# An antibody Fv against the loops of a Flavobacterium DUF1573 protein

The surface that this antibody covers on its target, a DUF1573 domain-containing protein from Flavobacterium, is made mostly of loops. A short, largely polar stretch near the N-terminus offers hydrogen bonds, while two other loops display prolines and leucines beside acidic residues.

Target sequence: MNFAQSGAKIEFLNKDNTIDFGTIFKEKDSGIRFFEFRNTGDLPLIISNVQSTCSCMVFSKPTEPILPGKTGKIEVKYNLTQGTIRKTITVESNAINYDNGKIPLKVKGEVIK

Starting heavy and light variable domains: VH: EVQLQQSGPELVKPGASVKMSCKASGYTFTKYRMHWVKQKPGQGLEWIGYIDPKNGNTKYNEKFKGKATLTSDKSSSTAYMELSSLTSEDSAVYYCARFTLKHYWGQGTLVTVSA VL: DIVMTQSPATLSVTPGDRVSLSCRASQSIFILLHWYRQKSHESPRLLIKYADELDSGIPSRFSGSGSGSDFTLSINSVEPEDVGVYYCQNFYLNIYTFGSGTKLEIK

Structure prediction before any mutation:
Amino acid sequence: MNFAQSGAKIEFLNKDNTIDFGTIFKEKDSGIRFFEFRNTGDLPLIISNVQSTCSCMVFSKPTEPILPGKTGKIEVKYNLTQGTIRKTITVESNAINYDNGKIPLKVKGEVIK
Amino acid sequence: EVQLQQSGPELVKPGASVKMSCKASGYTFTKYRMHWVKQKPGQGLEWIGYIDPKNGNTKYNEKFKGKATLTSDKSSSTAYMELSSLTSEDSAVYYCARFTLKHYWGQGTLVTVSA
Amino acid sequence: DIVMTQSPATLSVTPGDRVSLSCRASQSIFILLHWYRQKSHESPRLLIKYADELDSGIPSRFSGSGSGSDFTLSINSVEPEDVGVYYCQNFYLNIYTFGSGTKLEIK
């Protein structure tokens, strides 16, 4: 028997918590992708911050709580610098299914001219 | 069925402490936070704090820090609240409650502080 | 600290009246607000969750509305059994705050 702790929980719909841009051409791609997620817990989920170690990405996150069973998304806009994309994004939240509510997400791909 | 059964009324003197209990049945005690609420006679409801029985973590209304201490015992599915340094302002009914999914309230414990 | 202000403090009505009870938060709490009714000598009873969702077993004459900082509980045809004190409760960021209450009584 499995006793799940009550709280907010986050599960991303993206495979392996990853956005793969694939191989993209700088002048033909918007650089915009979405991490989609669901609150699989029984309390409201709050996304407090989204960050990365580089200035190469801009994020848009929900400002309102995501109620139990509802979905949300985080927009990622990558500045399309030529070369390899291999970055980690940290999502900060009140989710109890991740240590300290911090979720590592990955972005990969290749930008060519 | 879910029940929150609270300990009986207490008549205590100023300066003393009192510890009351809230026994949960009909659900998995360690899955949900237990809240405590104060209500002085003829007055409104005032949230005291909660305890998470799984790990013992607590959160208090700032007004009650130093006044109330929340503990629990997993093996008996019982939450406890201790009130210290009692004054007449502590005379009230105290409820335990669960505020997640279905809501449940205990029947209340009357504390009377009488000089 | 979020302050929850309820008005009016007391509401005297005749059975069949439509009434509205106000609850105002000192900052946005989105829809993280519950409503309770407490009858004399009883524990509070949850009526409405998340501002507008009726709890199981609550009569359809009750409804809730609002978001952000302004919330309303409505009873479209008051019945004698609705006498009691109504409390709103904020729970934003795991801080629980009750309003001062609105006493509903029959004339």
């Amino acid at each position: 028997m499995n006793f799940a702790q009550s709280g907010a929980k986050i599960e991303f719909l993206n495979k392996d918590n990853t956005i793969d841009f694939g191989t993209i051409f700088k002048e033909k791609d918007s650089g915009i992708r979405f991490f989609e997620f669901r609150n699989t817990g029984d309390l409201p989920l709050i996304i407090s911050n989204v960050q990365s170690t580089c200035s190469c990405m801009v994020f848009s996150k929900p400002t309102e709580p995501i109620l139990p069973g509802k979905t949300g998304k985080i927009e990622v806009k990558y500045n399309l610098t030529q070369g390899t994309i291999r970055k980690t994004i940290t999502v900060e939240s009140n989710a109890i299914n991740y240590d300290n509510g911090k979720i590592p997400l990955k972005v990969k791909g290749e930008v060519i001219k | 069925e879910v029940q929150l059964q609270q300990s009986g009324p207490e008549l205590v003197k100023p300066g003393a402490s009192v510890k009351m209990s809230c026994k949960a049945s009909g659900y998995t005690f360690t899955k949900y936070r237990m809240h405590w609420v104060k209500q002085k006679p003829g007055q409104g409801l005032e949230w005291i704090g909660y305890i998470d029985p799984k790990n013992g973590n607590t959160k208090y209304n700032e007004k009650f820090k130093g006044k109330a201490t929340l503990t629990s015992d997993k093996s008996s599915s019982t939450a406890y609240m201790e009130l210290s340094s009692l004054t007449s302002e502590d005379s009230a009914v105290y409820y335990c409650a669960r505020f997640t999914l279905k809501h449940y309230w205990g029947q209340g414990t009357l504390v009377t502080v009488s000089a | 600290d979020i302050v929850m202000t309820q008005s009016p403090a007391t509401l005297s009505v005749t059975p069949g009246d439509r009434v509205s009870l106000s609850c105002r938060a000192s900052q946005s709490i989105f829809i993280l607000l519950h409503w309770y009714r407490q009858k004399s000598h009883e524990s509070p009873r949850l009526l409405i969750k998340y501002a507008d969702e009726l709890d199981s077993g609550i009569p359809s004459r009750f409804s809730g509305s609002g978001s952000g900082s302004d919330f309303t509980l409505s009873i479209n045809s008051v019945e004698p059994e609705d006498v009691g004190v109504y409390y709103c409760q904020n729970f934003y960021l795991n801080i629980y705050t009750f309003g001062s209450g609105t006493k509903l009584e029959i004339k």

Numbering is sequential along each chain and follows no antibody convention. Antibody residues are marked heavy or light. At the start, heavy K31, Y32 and K54 meet target A4 to S6, and heavy T100 and L101 lie over target D42 and L43. Light F30, I31, L32 and Y50 together cover target P44, E64, P65 and L67.

All structures and outcomes here are computed rather than measured, with each replacement judged from a predicted complex. Each variant is made from, and compared with, the best design so far, called the parent sequence.

## Light Y to L at position 50, Y to P at 92 and L to I at 93

With these three light-chain replacements, the variant is a far poorer predicted binder. In the parent, light Y50 rests against target P44 and L67, while light Y92 and L93 only graze target I46. The variant cannot be placed reliably on the target. Losing the broad ring at light position 50 or constraining CDR-L3 with proline could be responsible, but the effects cannot be separated. The parent sequence stays.

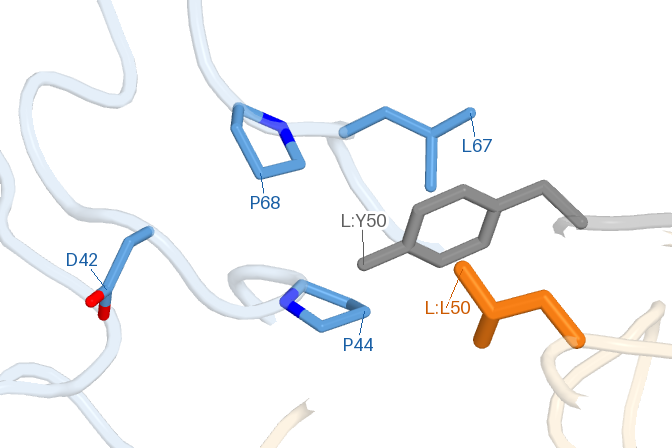
Light Y to L at position 50 beside target D42, P44, L67 and P68, with the old side chain gray, the new one orange and target residues blue. Only one of the repeated predictions is pictured each time, with dashes for its possible hydrogen bonds; the text follows the consensus of the predictions, so the two can differ.

## Heavy F to W at position 99

Enlarging this CDR-H3 ring from F to W leaves predicted binding about the same. Neither side chain keeps a contact with the target, which may explain the indifference. The replacement is not adopted.

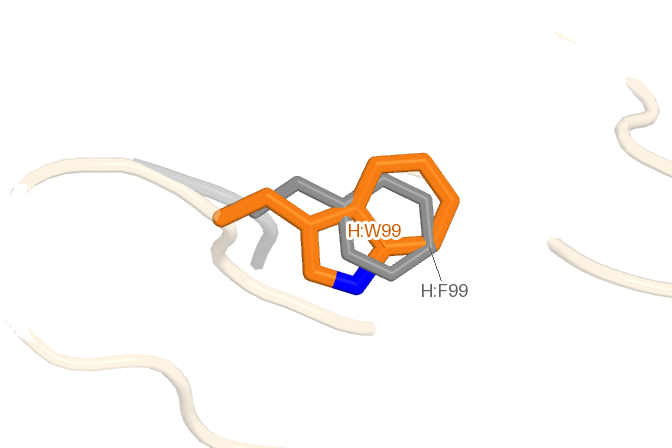
Heavy F to W at position 99, with no target residue near enough to be drawn.

## Heavy K to R at position 31

The modelled interface improves when R replaces K in CDR-H1. Heavy K31 lies against target A4 and Q5, and its backbone forms hydrogen bonds with Q5 and the backbone of S6. Arginine preserves all this, adds a hydrogen bond to the backbone of target A4 and also packs against S6. Its guanidinium group keeps the positive charge while spreading donors over a longer reach, which probably suits an exposed backbone. This variant becomes the parent sequence.

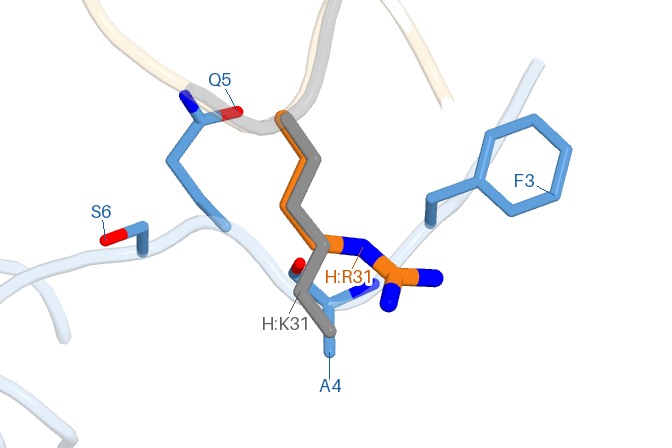
Heavy K to R at position 31, with target F3, A4, Q5 and S6.

## Light F to W at position 30

W in place of F in CDR-L1 is strongly disfavored by the calculation. In the parent, light F30 lies along target T63, E64 and P65, and proline is a common partner for an aromatic ring. No dependable arrangement emerges with tryptophan, suggesting that the larger indole does not fit where the phenyl ring does. Light F30 is retained.

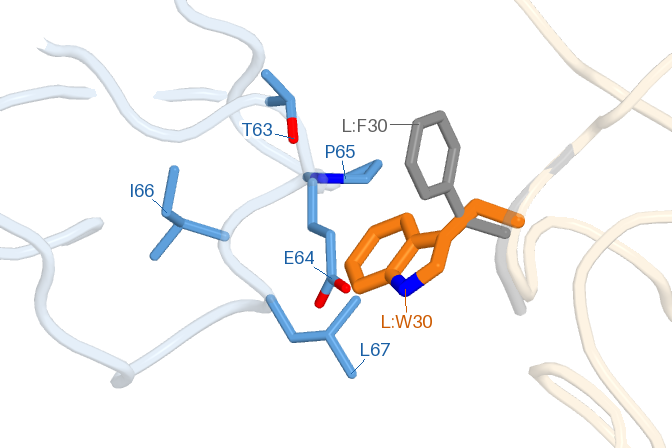
Light F to W at position 30, overlaid on the earlier design's pose, with target T63 to L67.

## Heavy R to L at position 31

Replacing the arginine with L makes the antibody much less likely to bind, by the model. Heavy R31 hydrogen-bonds to the backbone of target A4, which a short, branched hydrocarbon side chain cannot do. The variant's own contacts are uncertain, but a loss of reach and polarity is a reasonable inference. Heavy R31 stays.

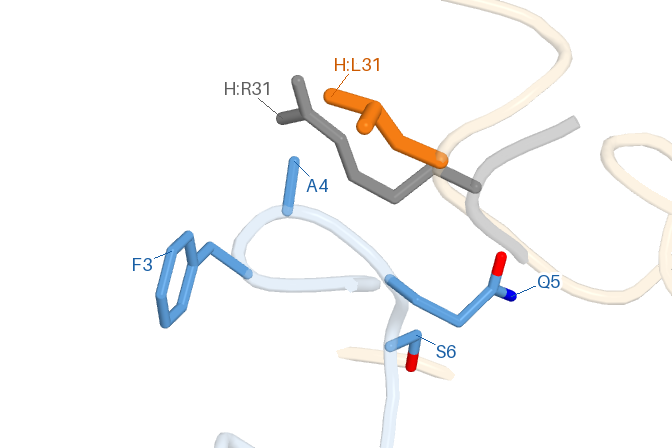
Heavy R to L at position 31, with target F3 to S6.

## Heavy R to M at position 31 and L to I at 101, light Y to S at 50

Predicted binding is weaker with these three replacements. The parent uses heavy R31 against target A4 to S6, heavy L101 against target D42, and light Y50 against target P44 and L67. Methionine lacks arginine's donors, isoleucine moves a branch toward the backbone, and serine removes a ring. Any of these might matter, and the variant's placement is too doubtful to decide among them. None is carried forward.

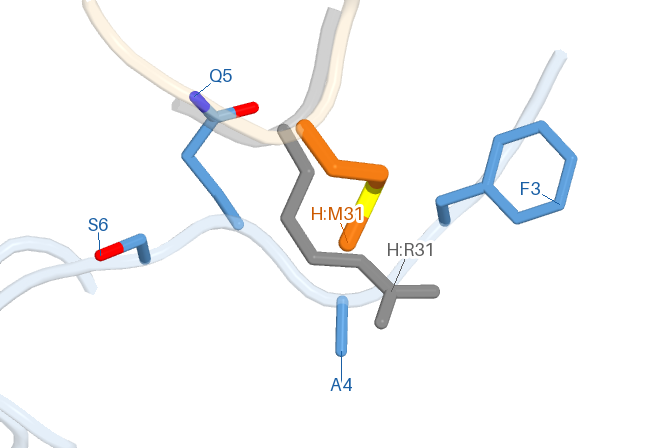
Heavy R to M at position 31, overlaid on the earlier design's pose, with target F3 to S6.

## Heavy D to Y at position 52, light I to Y at 31 and L to W at 93

The modelled interface deteriorates sharply when these three aromatic residues arrive together. Beforehand, light I31 sits against target L67, while heavy D52 just reaches target Q5 and light L93 just reaches target I46. Afterward there is no trustworthy bound arrangement. Crowding is plausible, though it cannot be assigned to one position. The parent sequence is unchanged.

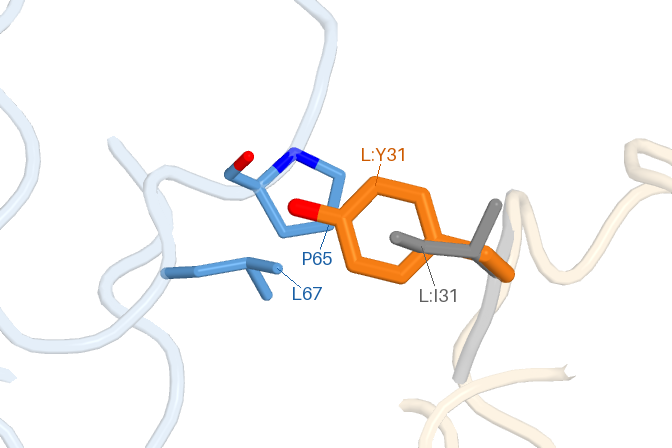
Light I to Y at position 31, overlaid on the earlier design's pose, with target P65 and L67.

## Heavy Y to A at position 32

Trimming this CDR-H1 residue from Y to A gives a much poorer predicted binder. Heavy Y32 leans on target S6, and with only a methyl group in its place the antibody has no well-defined position on the target. The ring may both supply contact surface and brace the loop that carries heavy R31. The tyrosine is kept.

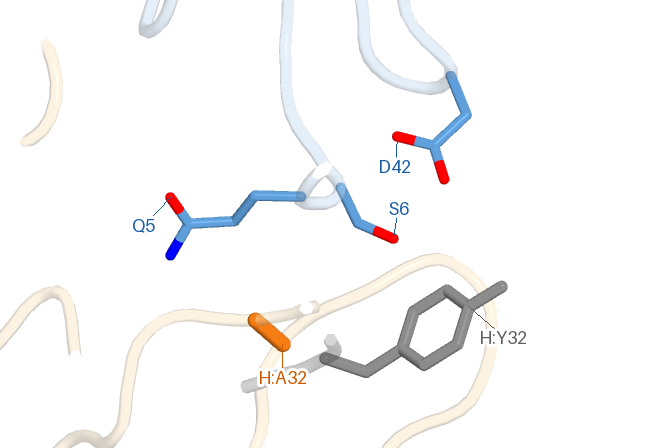
Heavy Y to A at position 32, with target Q5, S6 and D42.

## Heavy K to N at position 54

The calculation favors N over K at this CDR-H2 position. Both residues pack against target Q5, and elsewhere heavy T100 regains the contact with target D42 seen in the starting design. A compact, neutral amide may be a better neighbor for glutamine than a long, charged chain, although no new hydrogen bond appears at this position. The variant, carrying heavy R31 and N54, becomes the parent sequence.

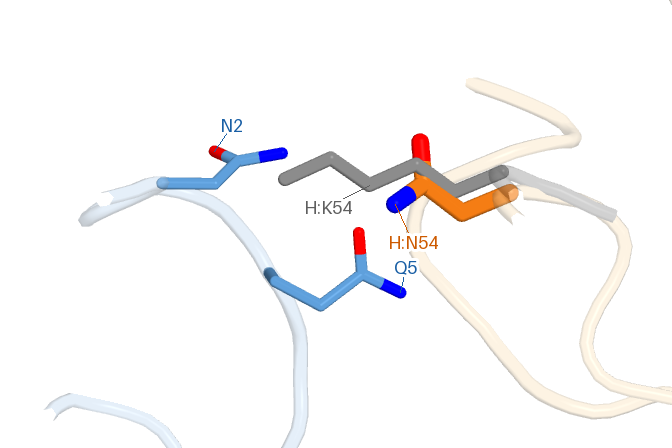
Heavy K to N at position 54, with target N2 and Q5.

## Heavy Y to L at position 32, N to Y at 54 and L to E at 101

This triple heavy-chain variant is far less likely to bind, by the model. In the parent, heavy Y32, N54 and L101 meet target S6, Q5 and D42 respectively, but their replacements cannot be located with confidence. Glutamate could be repelled by target D42, and the loss of the heavy Y32 ring recalls the alanine variant. Bulk beside target Q5 may also contribute. All three replacements are discarded.

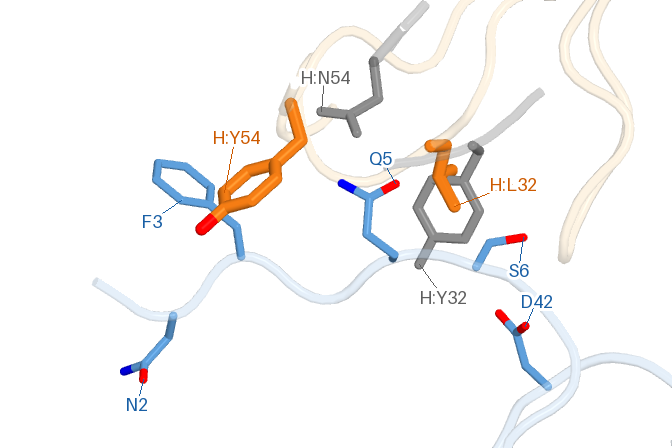
Heavy Y to L at position 32 and N to Y at position 54, with target N2, F3, Q5, S6 and D42.

## Heavy F to W at position 99, light I to K at 31 and L to A at 33

Together these replacements make predicted binding stronger. Light I31 packs against target L67, whereas light K31 has no lasting target contact. Heavy position 99 and light position 33 have none before or after, so the contacts do not explain the gain. Heavy W99 was neutral alone in an earlier parent, which hints at a role for the light-chain changes or the combination. All three enter the parent sequence.

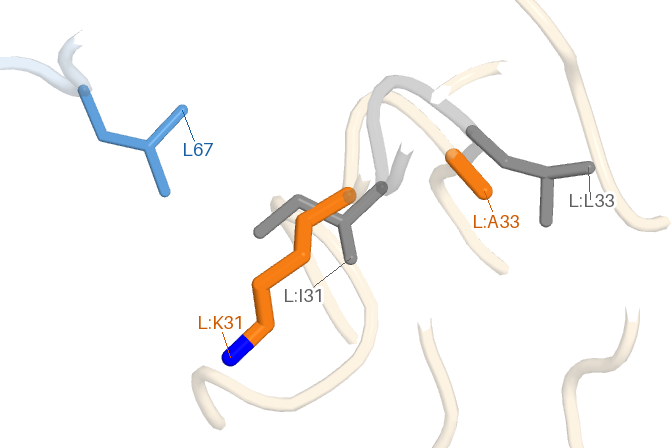
Light I to K at position 31 and L to A at position 33, with target L67.

## Heavy L to F at position 101

The variant with F for L in CDR-H3 is a poorer predicted binder. Heavy L101 packs against target D42, but phenylalanine only brushes it despite being larger. A rigid, flat ring seems less able than leucine to follow the surface here. Heavy L101 remains.

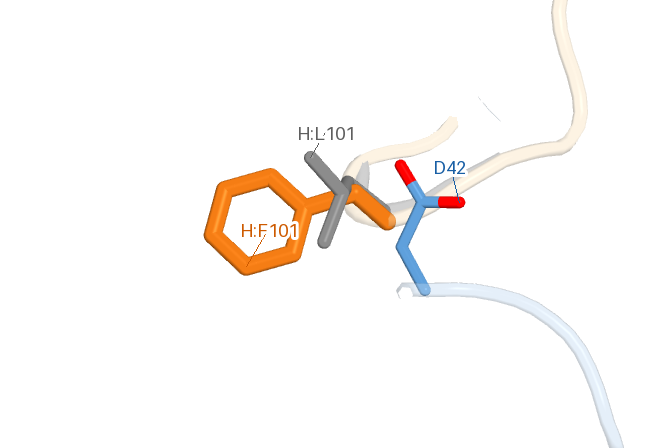
Heavy L to F at position 101, with target D42.

## Heavy T to S at position 100

The calculation has no clear preference between T and S here. Heavy T100 rests on target D42 and L43, while serine, lacking the methyl group, makes only glancing contact with target S6 and D42. That packing therefore appears to contribute little. The parent sequence keeps threonine.

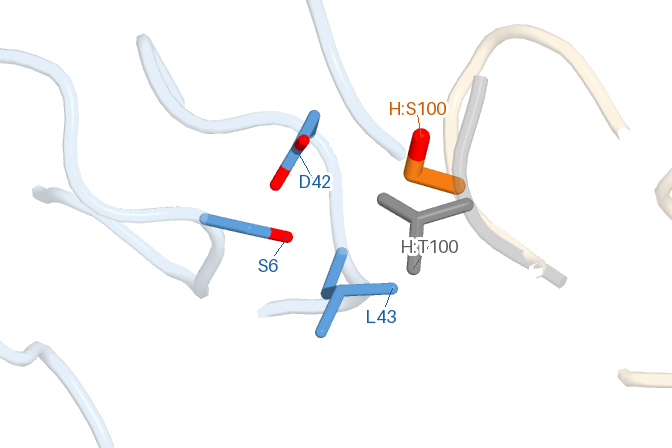
Heavy T to S at position 100, with target S6, D42 and L43.

## Light L to Y at position 32

Predicted binding is far weaker when Y replaces L in CDR-L1. Light L32 nestles against target P44 and P65, a nonpolar contact that bridges two loops. The tyrosine variant yields no reliable complex, perhaps because its longer ring and polar hydroxyl cannot be accommodated against the prolines. The replacement is dropped.

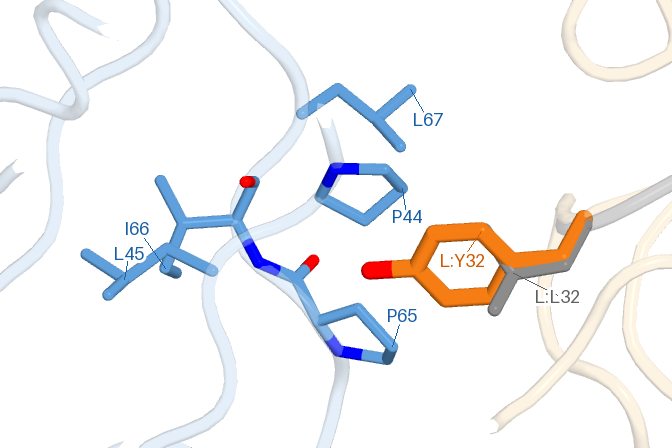
Light L to Y at position 32, overlaid on the earlier design's pose, with target P44, L45, P65, I66 and L67.

## Heavy D to N at position 52 and P to T at 53, light F to Y at 30

This combination is heavily disfavored by the calculation. Heavy N52 grazes target Q5 as the aspartate does, and neither residue at heavy position 53 holds a target contact. Light Y30 keeps the packing against target E64 and P65 and adds a hydrogen bond to the backbone of target T63.

These contacts do not account for the loss. Removing proline might loosen CDR-H2, or the new hydroxyl might be costly to remove from water. An extra hydrogen bond evidently does not guarantee a better prediction, and the parent sequence stands.

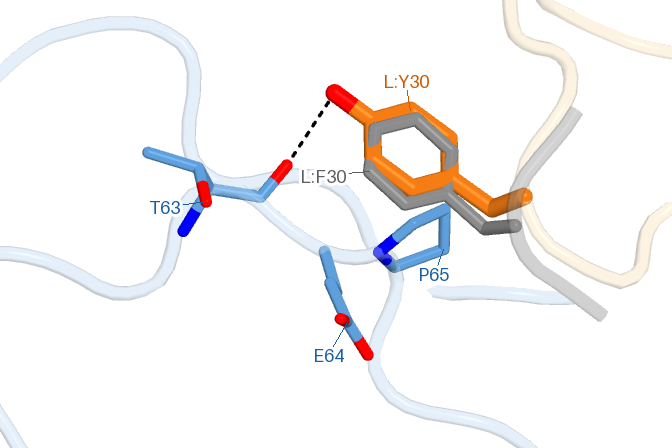
Light F to Y at position 30, with target T63, E64 and P65.

## Light L to I at position 93

Exchanging L for I in CDR-L3 leaves the antibody about as likely to bind, by the model. The faint contact of light L93 with target I46 disappears. Elsewhere, heavy L101 gains target P68 and light F91 gains target L43, while heavy T100 loses L43. This tolerance suggests that the first variant suffered from its other replacements, although its parent differed. Light L93 is retained.

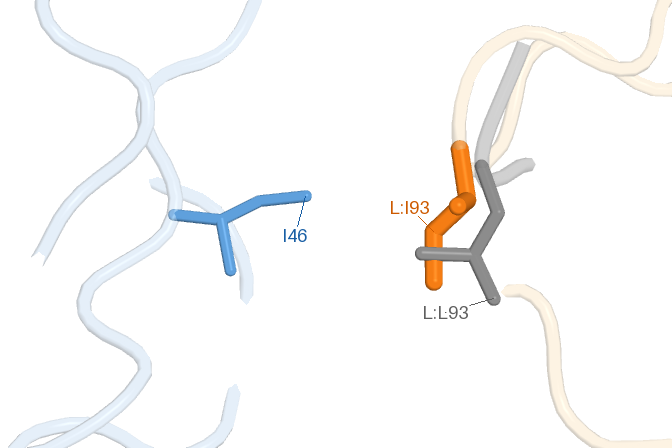
Light L to I at position 93, with target I46.

## The resulting design

The best design overall carries heavy K to R at position 31, K to N at 54 and F to W at 99, with light I to K at 31 and L to A at 33. It is a far better predicted binder than the starting antibody, and its interface is modelled with moderate confidence.

Final sequences: VH: EVQLQQSGPELVKPGASVKMSCKASGYTFTRYRMHWVKQKPGQGLEWIGYIDPNNGNTKYNEKFKGKATLTSDKSSSTAYMELSSLTSEDSAVYYCARWTLKHYWGQGTLVTVSA VL: DIVMTQSPATLSVTPGDRVSLSCRASQSIFKLAHWYRQKSHESPRLLIKYADELDSGIPSRFSGSGSGSDFTLSINSVEPEDVGVYYCQNFYLNIYTFGSGTKLEIK

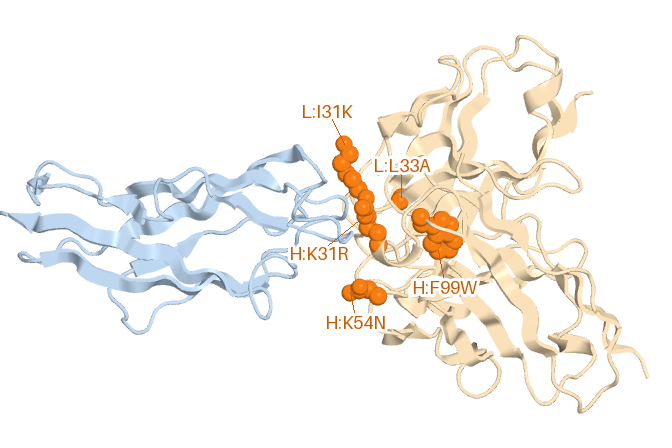
The whole final complex, with the target pale blue, the antibody pale orange and side chains that differ from the start as orange spheres.

## What the target asks of a binder

Along target A4 to S6, the predictions favor polar recognition beside an aromatic ring. Heavy R31 bonds to the target backbone, the backbones of heavy T30 and R31 bond to target Q5, compact heavy N54 lies beside that glutamine, and heavy Y32 covers target S6. At target D42 and L43, leucine is preferred to phenylalanine at heavy position 101, while heavy position 100 accepts threonine or serine.

Over the proline-rich patch, the predictions favor closely sized nonpolar groups: light F30 on target E64 and P65, and light L32 on target P44 and P65. Light Y50 covers target P44, L67 and P68 and seems worth keeping, though it is replaced only alongside other residues. Likewise, light K31, light A33 and heavy W99 are supported only as a set.

The clearest changes to avoid, by the model, are enlarging light position 30 to tryptophan or light position 32 to tyrosine, putting leucine at heavy position 31, and stripping the ring from heavy position 32.